The target is ApaG from Cytophagales, annotated as a Co2+/Mg2+ efflux protein.

Target sequence: MTEAYSNGFLITVDTTHLPEFELNPPYKHFFSYQITIKNLSNQPGQLVSRFWEIIDGVGSKETVKGLGVVGQQPVIESGNSFTYTSGCPLVSSIGKMSGHYVFLNLEDQSTFKVEIPAFELIPAYHLN

The starting design, a 63-residue minibinder: MPDERQQLFVVDLIDEDGRPRIGFLRRVIDLRTGRLRERVLFKDGSPPVDASRVIILDADPIQ

Modelled complex:
């Protein structure tokens, strides 16, 4: 579990290796990740878009940009959380994800970034 | 020659016991014939099942 705090928001990430998922080459490994977005500020925010950087082992690097998350642009009131799950296929047995969300402050219509902590995608058998 | 296209989704589903669950749908399209194979992997790591054994409620591309 990995966390980051920025601009009044706390992002928590948990990952799980799902070894039973058959994938087409060149992919060999699949990971789920669960993200909790908690609004610790005093004002409501709406998640507008996401940006991901995905590093696959020995040097493959991808970026992902898109509107919302899992088909939603949730409004997160002060003190509330939003939790979602998605996944990442890798060619290598080890990778890393990082990025940010763009939020809209619903009180003053400004936009701001919320940091997603860098987290590793590691199978359990690679942990000591 | 691999004449296959893989698509991956996160899904909300009803399993064969009638329980709402979260999982991942792997769809493979044989580009020669247009035939589909669809398998579901559950978030909890339960063994994958053929998609015909579940009801998909919602599907979104992963990442």
């Amino acid at each position: 579990m990995t966390e980051a705090y920025s601009n009044g928001f706390l992002i928590t990430v948990d990952t799980t290796h799902l070894p039973e998922f058959e994938l087409n080459p060149p992919y060999k490994h699949f990971f789920s990740y669960q993200i909790t977005i908690k609004n610790l500020s005093n004002q409501p925010g709406q998640l507008v878009s996401r940006f991901w950087e995905i590093i696959d082992g020995v040097g493959s690097k991808e970026t992902v940009k898109g509107l919302g998350v899992v088909g939603q642009q949730p409004v997160i009131e002060s003190g509330n959380s939003f939790t979602y799950t998605s996944g990442c296929p890798l060619v290598s047995s080890i990778g890393k994800m990082s990025g940010h969300y763009v939020f809209l402050n619903l009180e003053d219509q400004s936009t701001f970034k919320v940091e997603i902590p860098a987290f590793e995608l590691i199978p359990a058998y690679h942990l000591n | 020659m691999p004449d296959e296209r893989q698509q991956l989704f996160v899904v909300d589903l009803i399993d064969e016991d009638g329980r709402p669950r979260i999982g991942f749908l792997r769809r493979v399209i044989d580009l020669r014939t247009g035939r589909l194979r669809e398998r579901v992997l559950f978030k909890d790591g339960s063994p994958p099942v053929d998609a015909s054994r579940v009801i998909i409620l919602d599907a979104d591309p992963i990442q």

The site spans target strands bearing Phe30, Ser32, Ile54, Val64 and Thr85 to Pro89, together with loop residues including Leu18, Glu20 to Asn24, and Val70. All structures and effects on binding here are computed predictions, not measurements. Each round makes one mutation in the reference, the best binder so far, and only an improvement is carried forward.

Round 1. Can E4Q be regarded as beneficial for engaging the target?

Result: No, it is predicted to be inconsequential. Glu4, in the binder's first strand, hydrogen-bonds to target Asn24, while glutamine only grazes it. That bond appears dispensable.

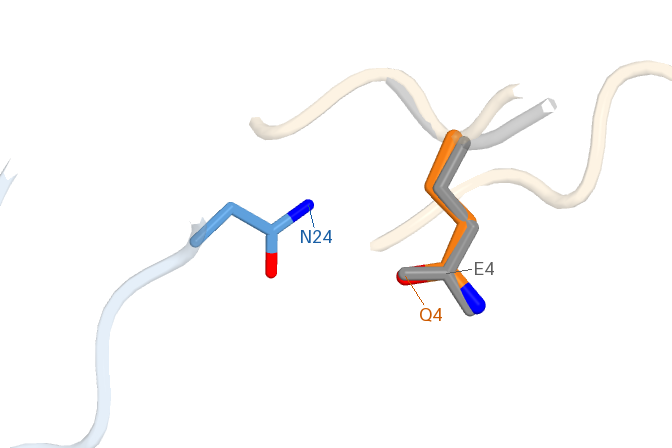
E4Q beside target Asn24, with the old side chain gray, the new one orange and target residues blue. Only one of the repeated predictions is pictured each time, with dashes for its possible hydrogen bonds; some don't hold up in repeat predictions, and the text doesn't count them.

Round 2. Does D60H hurt binding?

Result: No, it is predicted to help, and it joins the reference. Asp60, in the binder's fourth strand, rests against target Val70. Histidine keeps that contact, hydrogen-bonds to the Val70 backbone and reaches target Gly71. Its ring can both pack and donate a hydrogen bond, which may suit this loop better than a carboxylate.

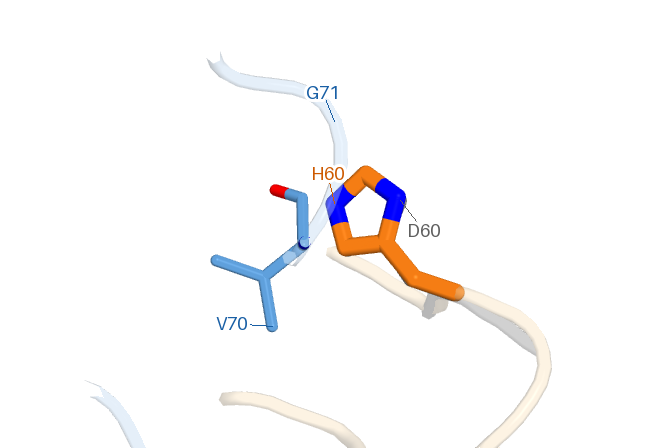
D60H with target Val70 and Gly71.

Round 3. Does G45Y weaken binding?

Result: Yes, in the prediction it does. The binder's loop residue Gly45 skims target Leu18 and Glu20. Tyrosine lies against target Thr16 and Pro19, while binder Lys43 loses its hydrogen bond to target Gln34. The loop may need glycine's flexibility more than extra contact.

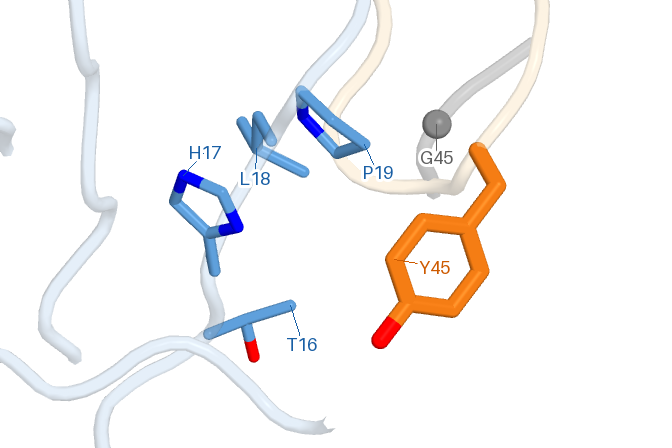
G45Y with target Thr16 to Pro19.

Round 4. Is E4V beneficial for engaging the target?

Result: No, it is predicted to be detrimental. Valine gives up the hydrogen bond to target Asn24, but glutamine did so harmlessly, so that loss alone is no explanation. Perhaps this position prefers a longer, polar side chain.

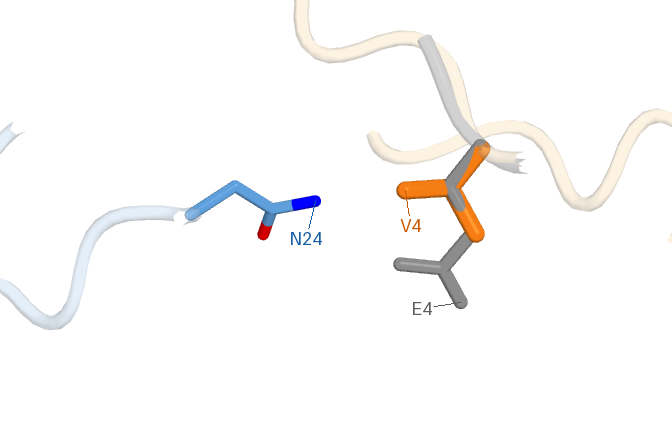
E4V with target Asn24.

Round 5. Does L41Y hurt binding?

Result: No, the computed binding improves, and the reference now carries D60H+L41Y. Leu41, in the binder's third strand, contacts target Leu18, Glu20 and Phe21. Tyrosine trades the Leu18 contact for a hydrogen bond to the backbone of target Glu22, and binder Arg26 gains a salt bridge with that glutamate. These polar links seem to outweigh losses elsewhere: binder His60 leaves target Gly71, and binder Gln63 loses its backbone hydrogen bond to target Trp52.

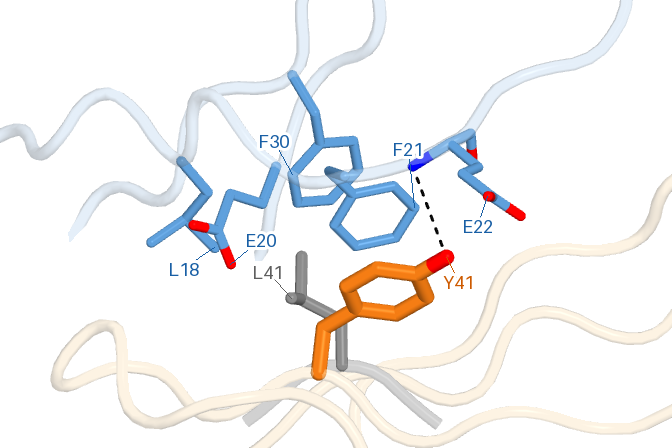
L41Y with target Leu18, Glu20, Phe21, Glu22 and Phe30.

Round 6. Does F42W weaken binding?

Result: No, predicted binding looks unaffected. Either ring at this third-strand position only brushes target Leu18. Binder Ile22 and Lys43 lose touch with target Thr85, while binder Gln63 picks up target Trp52 and Cys88, shifts that may cancel.

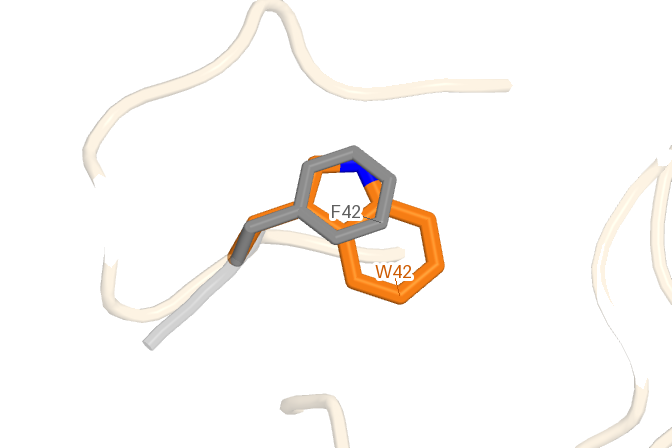
F42W, with no target residue near enough to draw.

Round 7. Can I22V be counted as beneficial?

Result: No, it makes little predicted difference. In the binder's second strand, valine sits against target Thr85 as isoleucine does, so the extra carbon seems unnecessary.

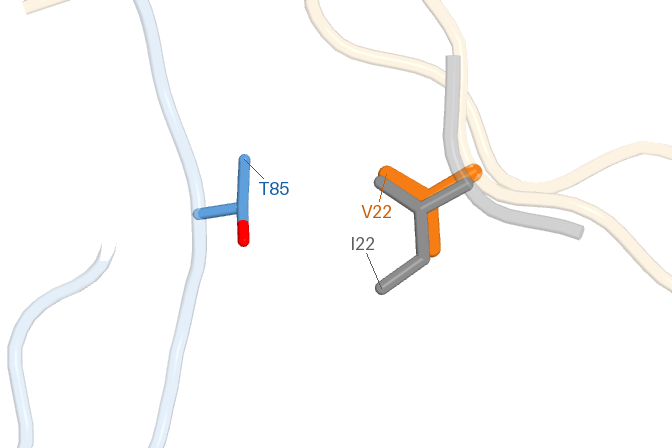
I22V with target Thr85.

Round 8. Does R26K hurt binding?

Result: No, modelled binding is essentially unchanged. Like arginine, lysine reaches from the binder's second strand across target Phe21 and Glu22, hydrogen-bonding to the Glu22 backbone and to target Asn24. The salt bridge disappears, which suggests that the retained contacts matter more.

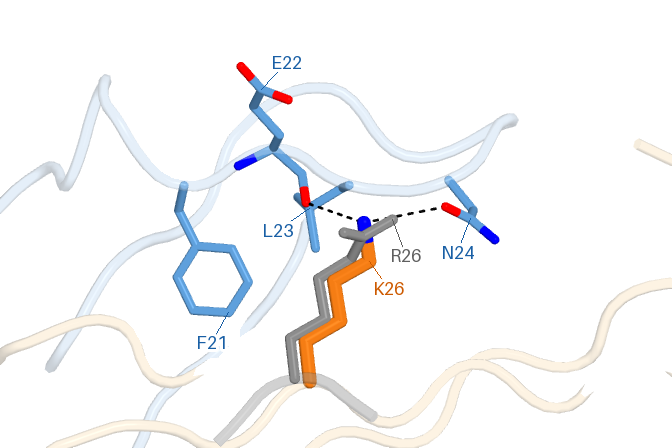
R26K with target Phe21 to Asn24.

Round 9. Does F42M weaken binding?

Result: No, it is expected to stay about the same. Methionine, like both aromatic residues, hardly meets target Leu18, consistent with a position at the margin of the interface.

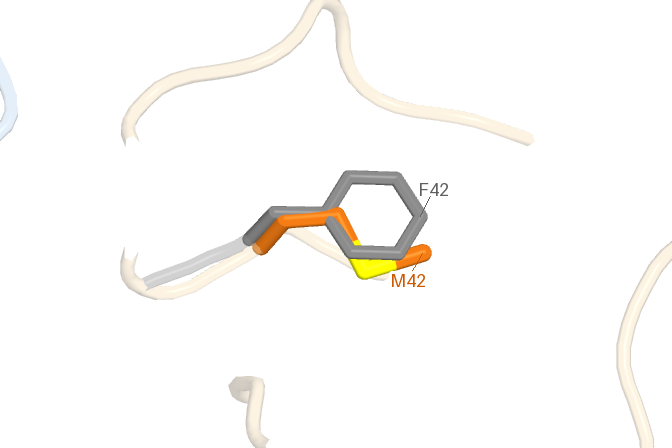
F42M, with no target residue close enough to show.

Round 10. Can K43A be regarded as beneficial?

Result: No, the computed effect is negligible. The binder's loop residue Lys43 hydrogen-bonds to target Gln34 and Thr85 and leans on the latter. Alanine loses these interactions, while binder Pro48 gains contact with target Glu20. The lysine's bonds may be worth little more than bonds to water.

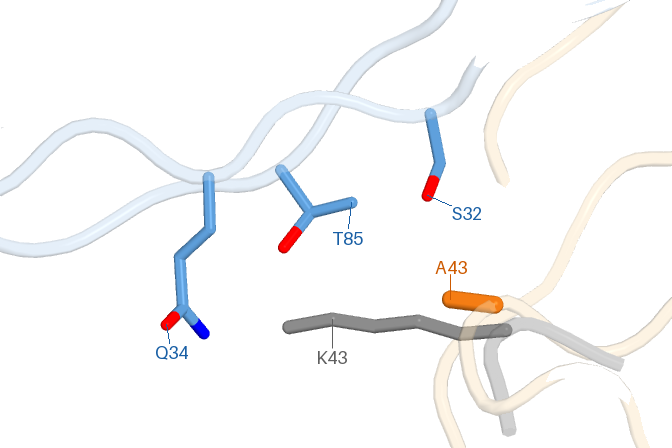
K43A with target Ser32, Gln34 and Thr85.

Round 11. Does H60L hurt binding?

Result: Yes, it is predicted to hurt. Leucine still touches target Val70, but its side chain cannot hydrogen-bond to the backbone there. Binder Val10 also loses contact with target Ser86. Aspartate and leucine both lack histidine's bond and both fare worse, pointing to that bond as the likely advantage.

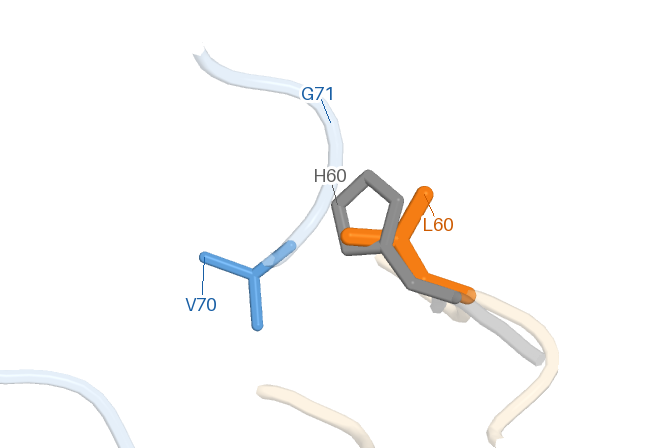
H60L with target Val70 and Gly71.

Round 12. Does M1L weaken binding?

Result: No, modelled binding looks unaffected. The binder's N-terminal methionine only skirts target Asn24 and Pro25, and leucine makes no lasting contact, so there is apparently little to lose.

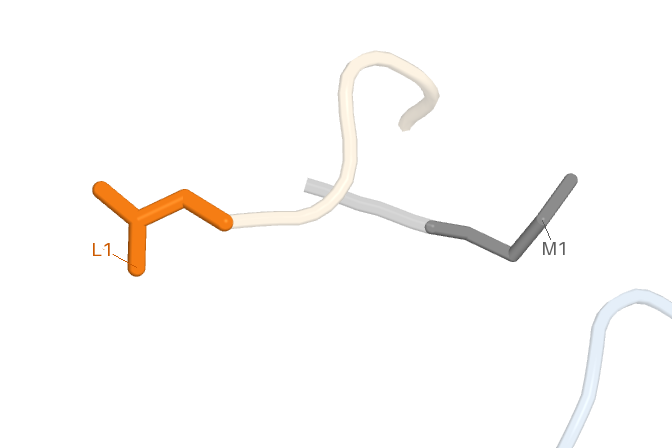
M1L, with the old binder laid onto the new pose and no target residue near enough to draw.

Round 13. Is F24L beneficial for engaging the target?

Result: No, it is predicted to be severely detrimental. Phe24, in the binder's second strand, nestles among target Leu18, Phe21, Phe30, Ser32, Ser86 and Gly87. Leucine retains only Phe30, and binder Lys43 comes away from target Thr85. Being hydrophobic seems insufficient here; a broad, flat ring is probably needed to span the patch.

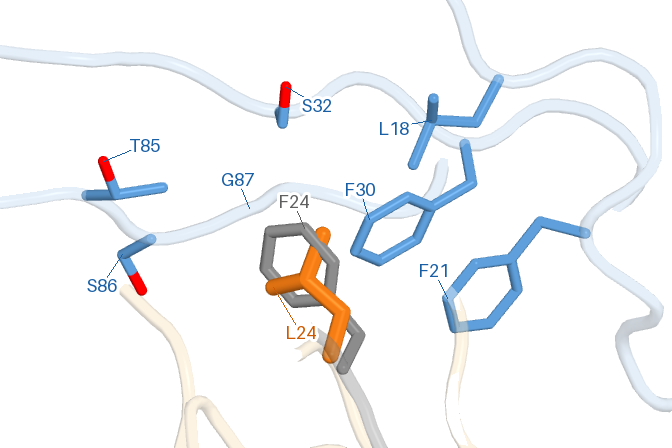
F24L with target Leu18, Phe21, Phe30, Ser32 and Thr85 to Gly87.

Round 14. Does F24R hurt binding?

Result: Yes, predicted binding suffers greatly. The variant cannot be placed reliably on the target, so its contacts are unknown. Burying a charge where the ring met target Leu18, Phe21 and Phe30 would plausibly be costly.

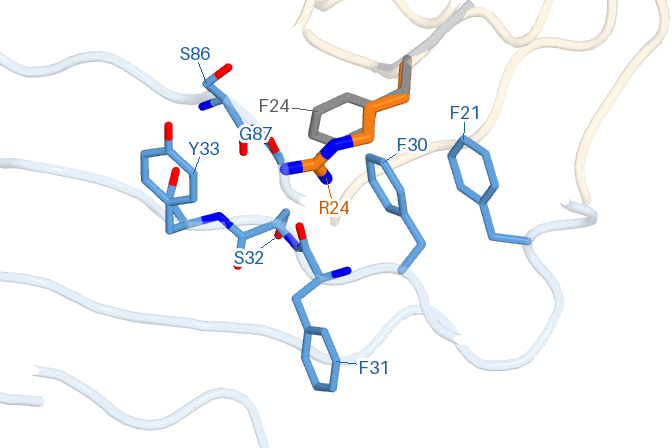
F24R laid onto the earlier design's pose, with target residues including Phe21, Phe30, Ser32 and Gly87.

Round 15. Does E4Q weaken binding now that the reference carries D60H+L41Y?

Result: No, the prediction is again about the same. The hydrogen bond to target Asn24 fades to a glancing contact, as in round 1, supporting the idea that neither the bond nor the charge is essential.

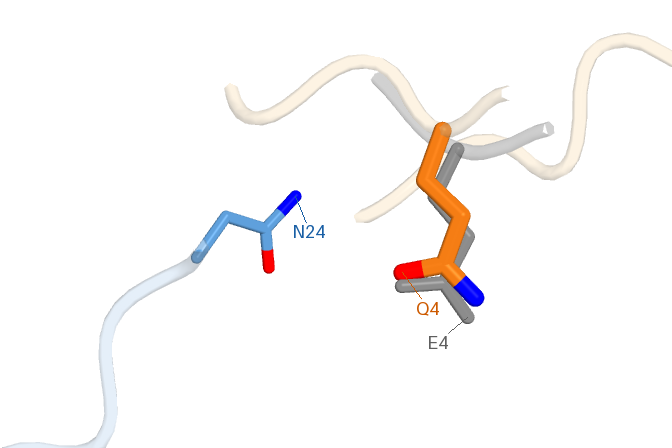
E4Q with target Asn24.

Round 16. Can I62K be regarded as beneficial?

Result: No, it is strongly detrimental to computed binding. Ile62, in the binder's fourth strand, fits against target Phe30, Gly87 and Pro89. Lysine keeps the latter two and adds a hydrogen bond to the Gly87 backbone, but loses Phe30. The new bond probably cannot repay the lost packing and the cost of a charge in nonpolar surroundings.

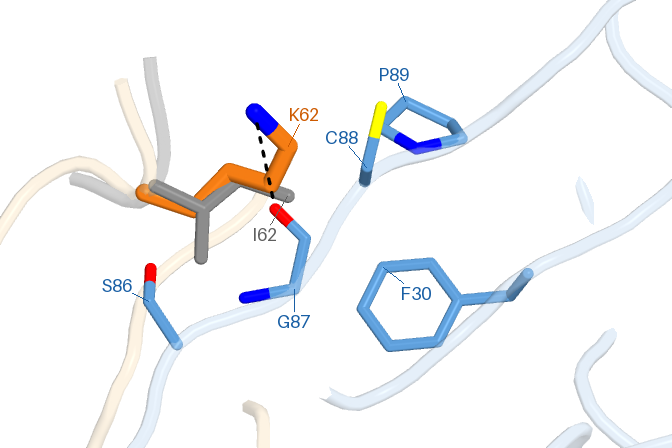
I62K with target Phe30 and Ser86 to Pro89.

Round 17. Does K43P hurt binding?

Result: No, expected binding is essentially unchanged. Proline stays against target Thr85 without lysine's hydrogen bonds to it or to target Gln34. As with alanine, those bonds look optional.

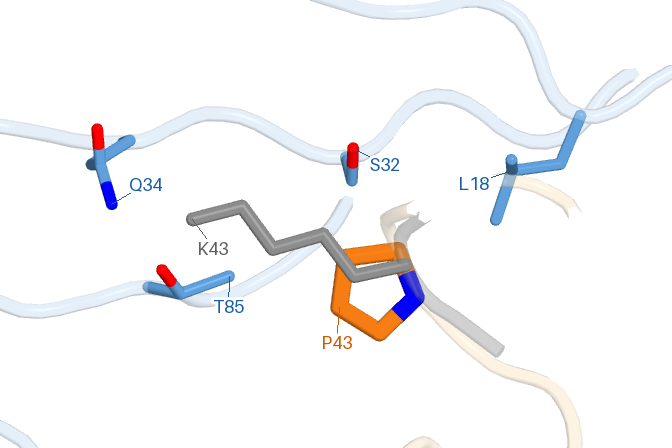
K43P with target Leu18, Ser32, Gln34 and Thr85.

Round 18. Does Q63L weaken binding?

Result: No, it is predicted to strengthen it, and the mutation is kept. In the reference, the binder's C-terminal Gln63 offers just a backbone hydrogen bond to target Arg50. Leucine keeps this, adds backbone bonds to target Trp52 and Ser86, and settles among target Tyr33, Ile54, Val64 and Cys88. A nonpolar side chain likely suits this hydrophobic pocket and steadies the chain's end.

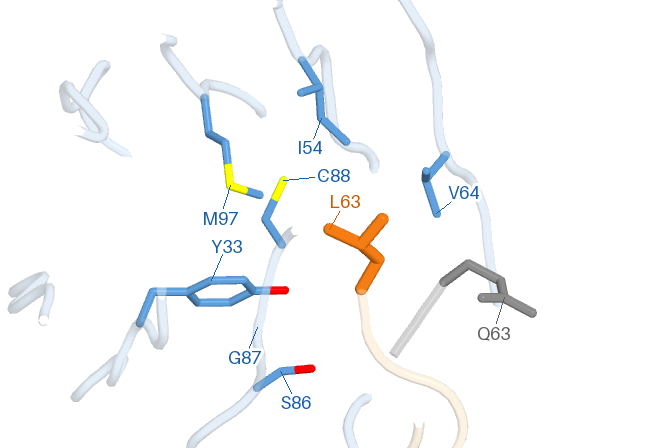
Q63L with target residues including Tyr33, Ile54, Val64 and Cys88.

The best design is D60H+L41Y+Q63L. It is predicted to bind far better than the start, and its interface is modelled with confidence.

Final sequence: MPDERQQLFVVDLIDEDGRPRIGFLRRVIDLRTGRLRERVYFKDGSPPVDASRVIILDAHPIL

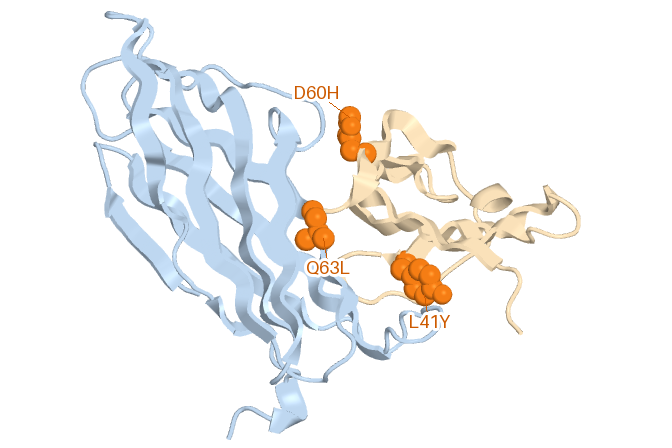
The final complex, with the target pale blue, the binder pale orange and the side chains of D60H+L41Y+Q63L as orange spheres.

Against ApaG, the predictions favor well-fitted hydrophobic anchors. Binder position 24 calls for phenylalanine's ring against target Phe21 and Phe30, position 62 for a nonpolar residue such as isoleucine by target Phe30 and Pro89, and position 63 for leucine by target Ile54 and Val64. Around these, they favor side chains that pack while hydrogen-bonding to the backbone of target loops: binder Tyr41 to target Glu22, and binder His60 to target Val70. Arginine or lysine serves at binder position 26, and positions 1, 22, 42 and 43 tolerate the replacements tried.

Above all, the predictions argue against shrinking binder Phe24 to leucine or putting a positive charge at position 24 or 62. They also disfavor valine at binder position 4, tyrosine in place of binder Gly45, and a side chain at position 60 that gives up the bond to the target's backbone.